Interviewer: Which surface of the target does this minibinder cover?

Designer: The target is a bacterial SnoaL-like domain-containing protein. The binder's two helices cover one of its helices and the neighboring loops, a hydrophobic patch bordered by glutamates. Structures and binding outcomes alike are computed here, not measured.

Interviewer: The target sequence is: MSDKNKAILEEANAAIAEGNNEGFLSCCTDDTEWMFVGDKTLKGKEAVRQYMAMTYIEPPKFMVSNLIAEGNFVTALGDITMKDEDGKAAHYSYCDIWRFRDGKIVELRAFVIKT

The starting binder is: MTRRERRREMRRLRRLIARTRRQMPRVLELVAAAIEAGGDHPLWTGREAIFIYDRKAAYLRRLEAALAALQ

The predicted pose of the binder on its target:
Amino acid sequence: MSDKNKAILEEANAAIAEGNNEGFLSCCTDDTEWMFVGDKTLKGKEAVRQYMAMTYIEPPKFMVSNLIAEGNFVTALGDITMKDEDGKAAHYSYCDIWRFRDGKIVELRAFVIKT
Amino acid sequence: MTRRERRREMRRLRRLIARTRRQMPRVLELVAAAIEAGGDHPLWTGREAIFIYDRKAAYLRRLEAALAALQ
């Protein structure tokens, strides 16, 4: 069960890397939430869609160090490089905790630290 | 670059261009909403939204140029 959720997350993230945001969203529930701890919470698939459309200037490049699955959770540890508003590269270390229900993503709780 | 690699890259670029073009009207609507809200927009100021739109438009132009260089 937890290995299935890992595979679903890997497939969903591959869609984002190809610029296919809808491929990722098809793996999510309609009431899915993205919680950026210390910042904001995006409630519902439409809010996530709008966020991706606005903030993913080009497909993000994920550097995944580890995937840890137990029960309905998959935790992804890694690094991400994104361009800021000035076009400069910014590097982050992240811990993303994904919660699943019946093979769908219901929640992301993200701890993202600029490094 | 081999002929196979060039065709694969062209297909990748075409997909990205199509997806980015589809996003642009939605991004423009969000920019308009942010400007109209005058700083009360829950996610972005109007200035931030304009920067995001400009950067995404620039990205689209880079993709188009890259595809043209391979054709």
């Amino acid at each position: 069960m937890s290995d299935k959720n890992k595979a679903i997350l890997e497939e969903a993230n591959a869609a984002i890397a190809e610029g296919n945001n809808e491929g990722f969203l098809s793996c999510c529930t309609d009431d899915t939430e993205w919680m950026f701890v210390g910042d904001k919470t995006l409630k519902g698939k439409e809010a996530v869609r709008q966020y991706m459309a606005m903030t993913y200037i080009e497909p993000p490049k994920f550097m995944v160090s580890n995937l840890i699955a137990e029960g309905n959770f998959v935790t992804a540890l890694g690094d991400i490089t994104m361009k800021d508003e000035d076009g400069k590269a910014a590097h982050y270390s992240y811990c993303d905790i994904w919660r699943f229900r019946d093979g769908k993503i219901v929640e992301l709780r993200a701890f993202v630290i600029k490094t | 670059m081999t002929r196979r690699e060039r065709r694969r890259e062209m297909r990748r670029l075409r997909r990205l261009i199509a997806r980015t073009r589809r996003q642009m009207p939605r991004v423009l609507e969000l920019v308009a909403a942010a400007i109209e809200a005058g700083g009360d927009h829950p996610l972005w100021t109007g200035r931030e939204a304009i920067f995001i739109y400009d950067r995404k438009a620039a990205y689209l132009r880079r993709l188009e140029a890259a595809l043209a260089a391979l054709q």

Is L16Y, in the binder's first helix, a gain-of-affinity mutation?

Designer: No, it reduces predicted affinity. Binder Leu16 only grazes target Glu18, Gly19 and Pro59. Tyrosine may be too bulky there, but this candidate has no reliable modelled pose to confirm that. Leucine stays.

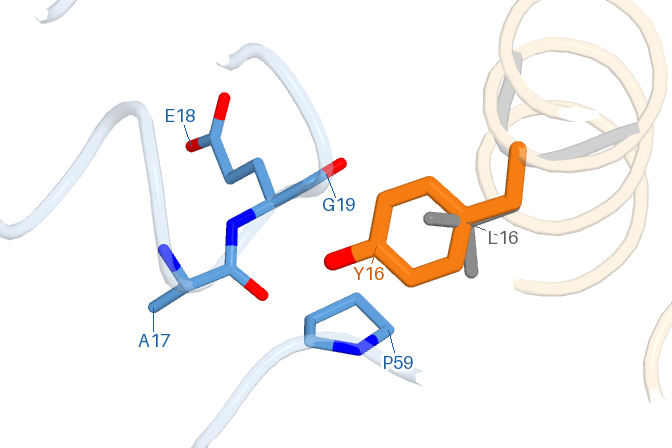
L16Y laid onto the earlier pose near target Glu18, Gly19 and Pro59, with the old side chain gray, the new one orange and target residues blue. The close-ups each come from a single predicted structure, whose polar contacts are dashed; the text goes by what most predictions agree on, which may be fewer bonds.

Interviewer: Should R19N, about a turn along that helix, be avoided?

Designer: No, it greatly boosts predicted binding. Both side chains hydrogen-bond to the backbone of target Glu18 and rest against Gly19 and Asn20. The differences lie elsewhere: binder Leu16 settles against target Glu18 and binder Gln23 bonds to the target's Gly19 backbone, while binder Lys56 loses its bond to target Ile57. The shorter asparagine probably lets the helix sit closer. This candidate becomes the running best.

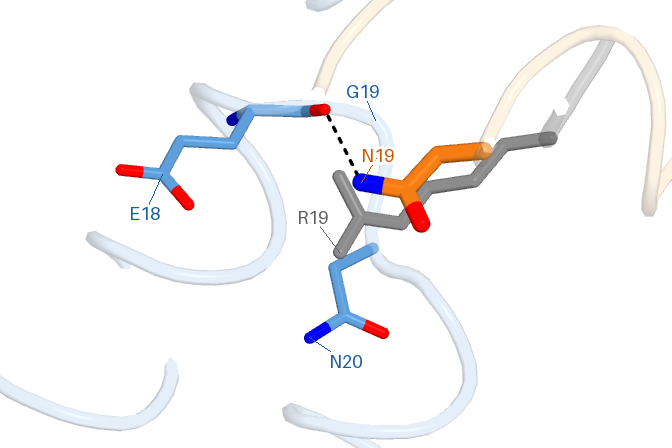
R19N beside target Glu18, Gly19 and Asn20.

Interviewer: Does E48Q, in the second helix, undermine what the running best already does well?

Designer: No, it keeps pace in the predictions. Binder Glu48 sits near the like charge of target Glu85, whereas glutamine touches that residue and hydrogen-bonds to it. The friendlier chemistry brings no clear gain, so glutamate stays.

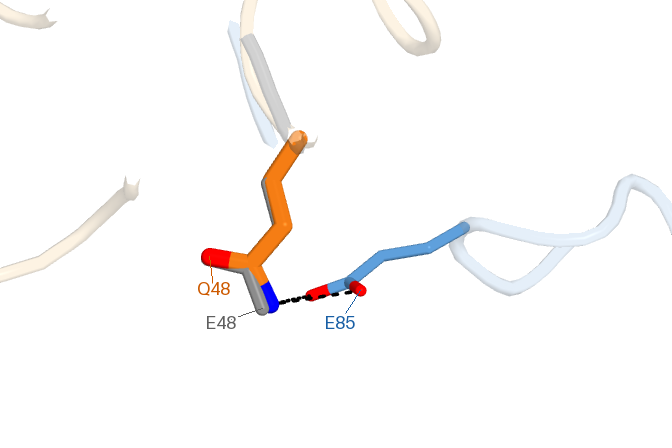
E48Q beside target Glu85.

Interviewer: So if I introduce K56W in the same helix, does binding go down?

Designer: Yes, predicted binding drops sharply. Binder Lys56 hydrogen-bonds to the target backbone at Ala53 and Tyr56. Tryptophan still lies against target Ile57 but bonds to the Met54 backbone instead, and the binder shifts. Despite new contacts from binder Leu43 and Tyr59, its Leu16 and Asn19 lose their hold on target Glu18. The ring seemingly cannot fit where the slender lysine does, and it is dropped.

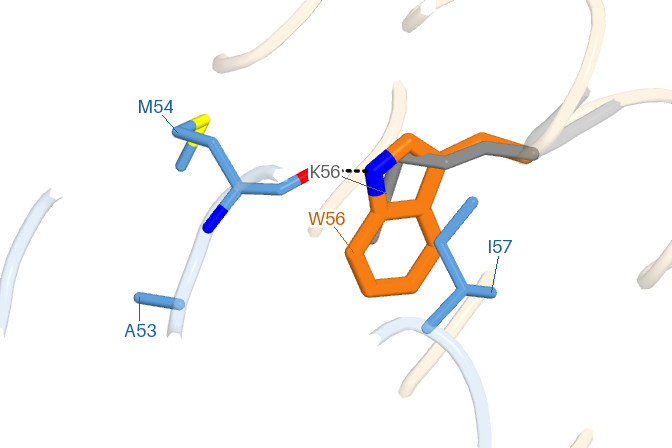
K56W near target Ala53, Met54 and Ile57, with the old binder laid onto the new pose.

Interviewer: Is N19S a gain-of-affinity substitution?

Designer: No, modelled affinity falls a long way. Serine bonds to the backbone of target Gly19 rather than Glu18 and gives up the packing against Gly19 and Asn20. Binder Leu16 also comes off target Glu18. Serine may be too small where arginine is too long, so asparagine remains.

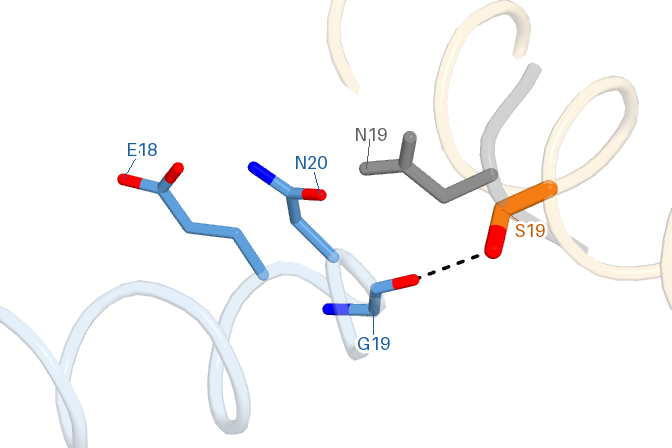
N19S beside target Glu18, Gly19 and Asn20.

Interviewer: Should L43V, in the loop between the binder's helices, be avoided?

Designer: Yes, predicted binding drops. Binder Leu43 leans on target Lys40, whose long hydrocarbon stem can suit a nonpolar partner. Valine makes no lasting contact, presumably for lack of reach, so leucine is kept.

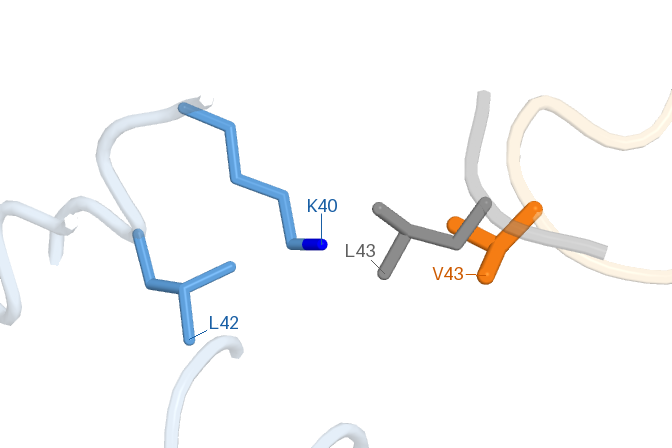
L43V near target Lys40 and Leu42.

Interviewer: Does R62K, late in the second helix, undermine the running best?

Designer: No, it is predicted to keep pace. Binder Arg62 forms a salt bridge with target Glu58, while lysine finds no stable partner. That bridge appears to contribute little, though with nothing gained, arginine stays.

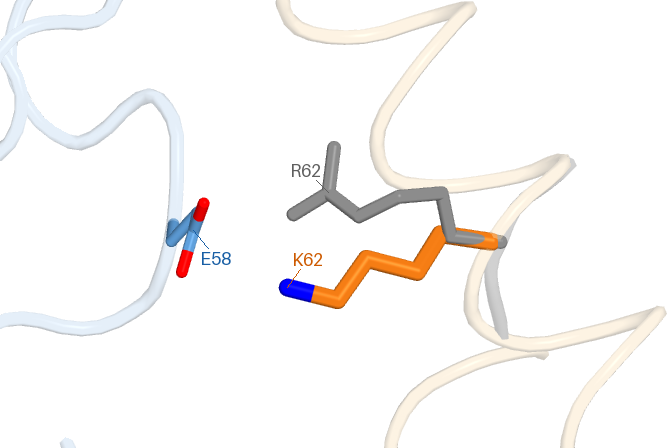
R62K near target Glu58.

Interviewer: If I introduce L30V in the first helix, does binding go down?

Designer: No, computed binding goes up. Valine nestles against target Gln50 and Met54 just as leucine does, and binder Glu29 comes near target Glu46, normally an unfavorable pairing. The contacts don't explain the gain, although a smaller side chain may allow a snugger fit. L30V joins R19N in the running best.

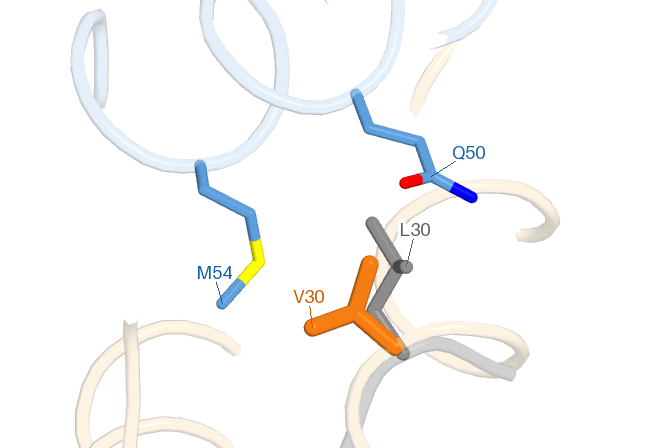
L30V beside target Gln50 and Met54.

Interviewer: Is F51R, in the second helix, a gain-of-affinity mutation?

Designer: No, predicted affinity is essentially unchanged. Binder Phe51 lies against target Glu85, and arginine only brushes it despite the opposite charge. Phenylalanine stays.

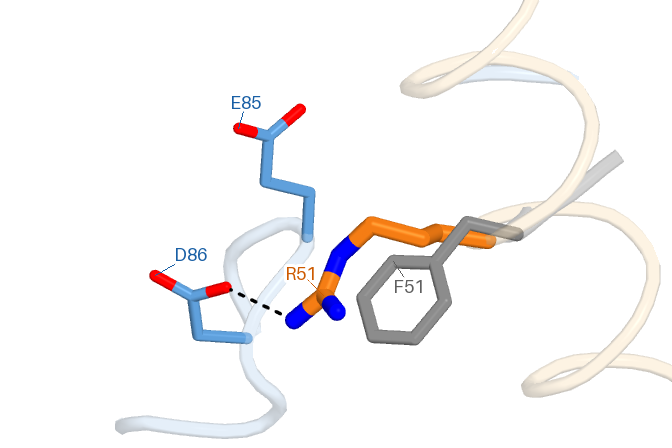
F51R near target Glu85 and Asp86.

Interviewer: Should the nearby A49L be avoided?

Designer: Yes, binding is expected to drop. Alanine and leucine both merely skim target Met54, so the added bulk buys no packing. The contacts leave the loss unexplained, and alanine is retained.

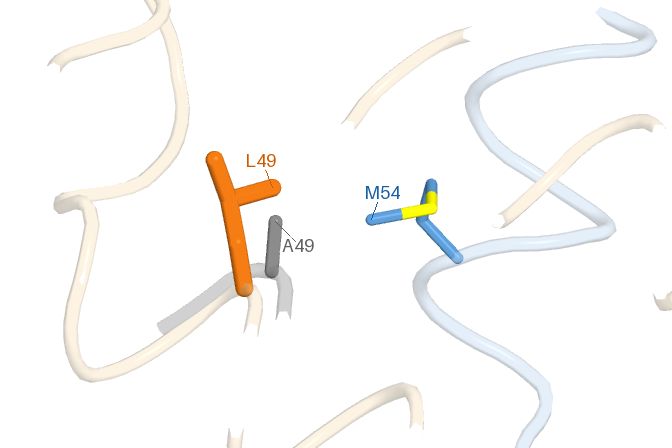
A49L near target Met54.

Interviewer: Does V30R undermine what the running best does against the target?

Designer: Yes, in the predictions it does. Arginine keeps the contact with target Met54 but loses Gln50. Binder Trp44 picks up that contact and binder Glu29 leaves target Glu46, yet these don't compensate. Valine stays, and since it beats both leucine and arginine, the position seems to prefer something compact.

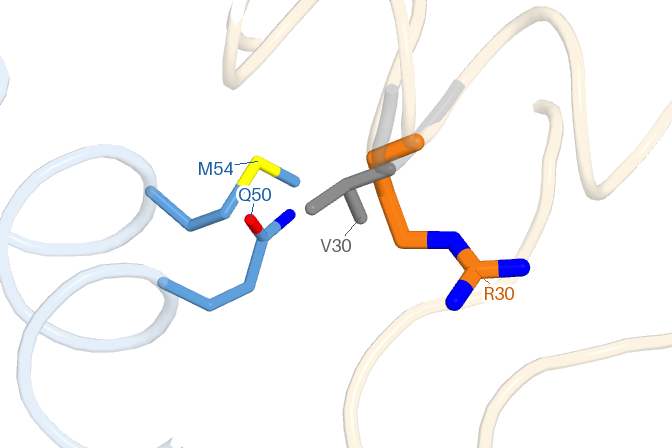
V30R beside target Gln50 and Met54.

Interviewer: So if I introduce R62Y, does binding go down?

Designer: No, predicted binding holds steady. Tyrosine gives up the salt bridge to target Glu58 and makes no consistent contact in its place. As with lysine, this suggests the bridge is dispensable. The running best is unchanged.

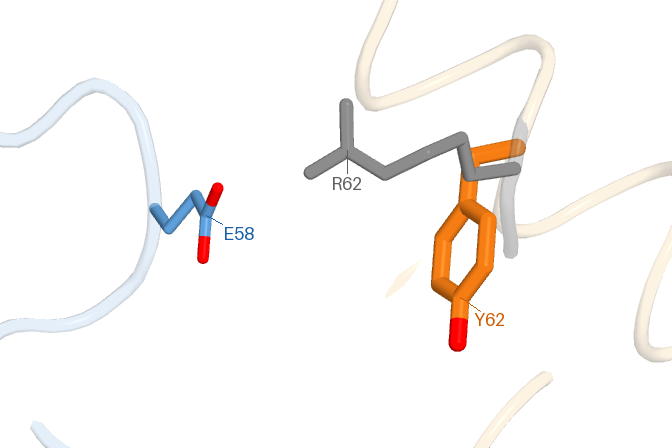
R62Y near target Glu58.

Interviewer: Does R55V, in the middle of the second helix, gain affinity?

Designer: No, modelled affinity is about the same. Binder Arg55 touches target Ile57 and Glu85 and hydrogen-bonds to the latter's backbone. Valine keeps only the packing against Glu85, so arginine's extra contacts may be worth little. The mutation isn't carried forward.

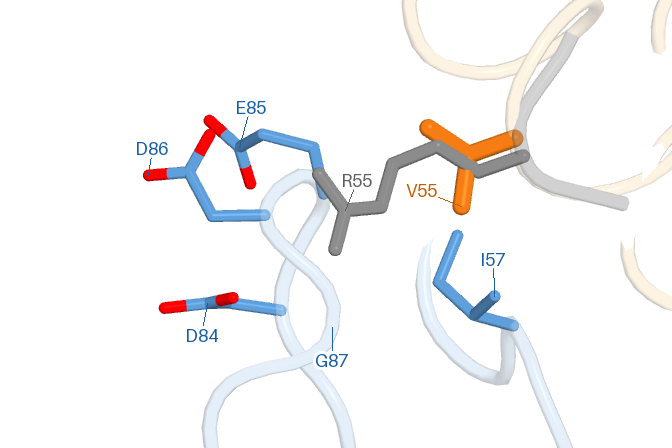
R55V among target Ile57, Asp84, Glu85 and Asp86.

Interviewer: Should R26I, in the first helix, be avoided?

Designer: No, it boosts predicted binding. Binder Arg26 makes a salt bridge with target Glu46 but also presses against the like-charged Arg49. Isoleucine lies across target Arg49, Gln50 and Ala53, and binder Lys56 regains its bond to the target's Ile57 backbone. Broader packing and less repulsion plausibly outweigh the lost bridge. R26I enters the running best.

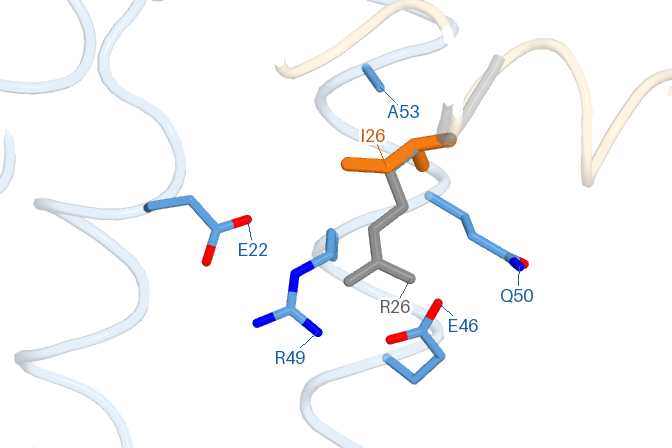
R26I among target Glu46, Arg49, Gln50 and Ala53.

Interviewer: Does L16I undermine that design?

Designer: No, it keeps pace computationally. Either isomer rests against target Glu18, so this spot seems to accept a different branching pattern more readily than tyrosine's ring. Leucine stays.

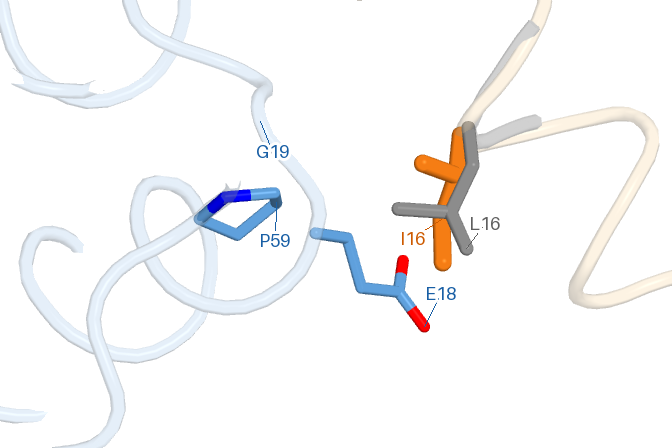
L16I near target Glu18, Gly19 and Pro59.

Interviewer: If I introduce F51R now, with R26I in place, does binding go down?

Designer: No, it is again predicted to hold steady. This time arginine does form a salt bridge with target Glu85, but it does no better than phenylalanine's packing against that residue and isn't adopted.

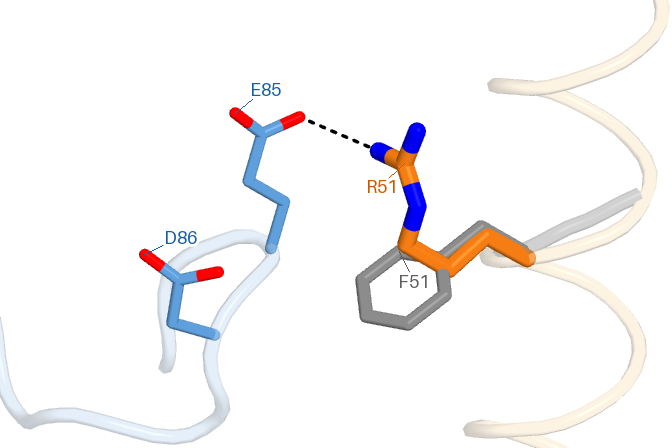
F51R beside target Glu85 and Asp86.

Interviewer: And is E48Q a gain-of-affinity mutation on this background?

Designer: No, predicted affinity hardly moves. Binder Glu48 now has no persistent target contact, and glutamine only grazes target Glu85, so there is apparently little repulsion to relieve. Glutamate stays.

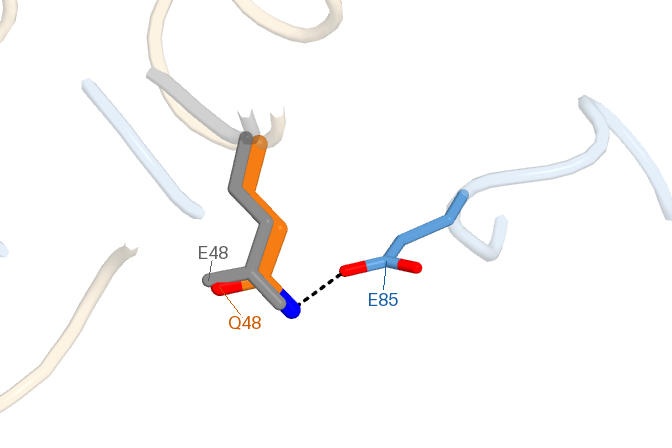
E48Q near target Glu85.

Interviewer: Which candidate ranks highest overall?

Designer: R19N+R26I+L30V, which is predicted to bind far better than the start and has a confidently modelled interface. Its sequence is: MTRRERRREMRRLRRLIANTRRQMPIVLEVVAAAIEAGGDHPLWTGREAIFIYDRKAAYLRRLEAALAALQ

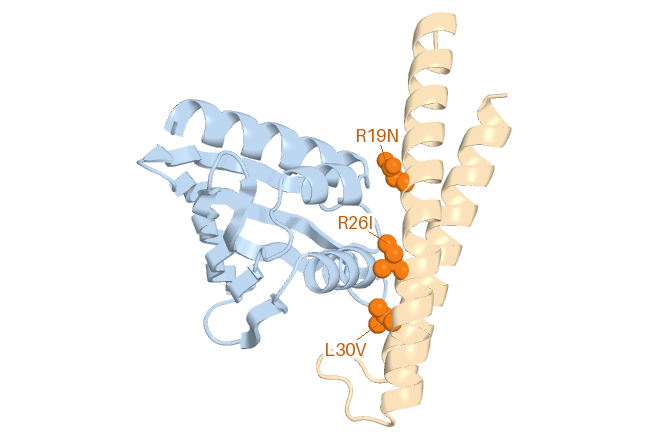
The whole final complex, with the target pale blue, the binder pale orange and the R19N+R26I+L30V side chains as orange spheres.

Interviewer: What does this target want from a binder?

Designer: The predictions favor closely fitting nonpolar side chains over the target helix around Gln50, Ala53 and Met54. That means isoleucine at binder position 26 and valine at 30, alongside binder Val27, Trp44 and Ile52, which make contact but aren't varied here. They also favor hydrogen bonds to the target backbone, from binder Asn19 to target Glu18 and from binder Lys56 to target Ala53, Tyr56 and Ile57. Binder position 43 does better with leucine's reach, and 16 takes leucine or isoleucine.

Pairing with target Glu58 or Glu85 brings little predicted benefit, and binder positions 48, 51, 55 and 62 tolerate the mutations tried. What the predictions disfavor in the binder is added bulk, as in tyrosine at 16, arginine at 30, leucine at 49 and especially tryptophan at 56, and shortening to serine at 19 or valine at 43.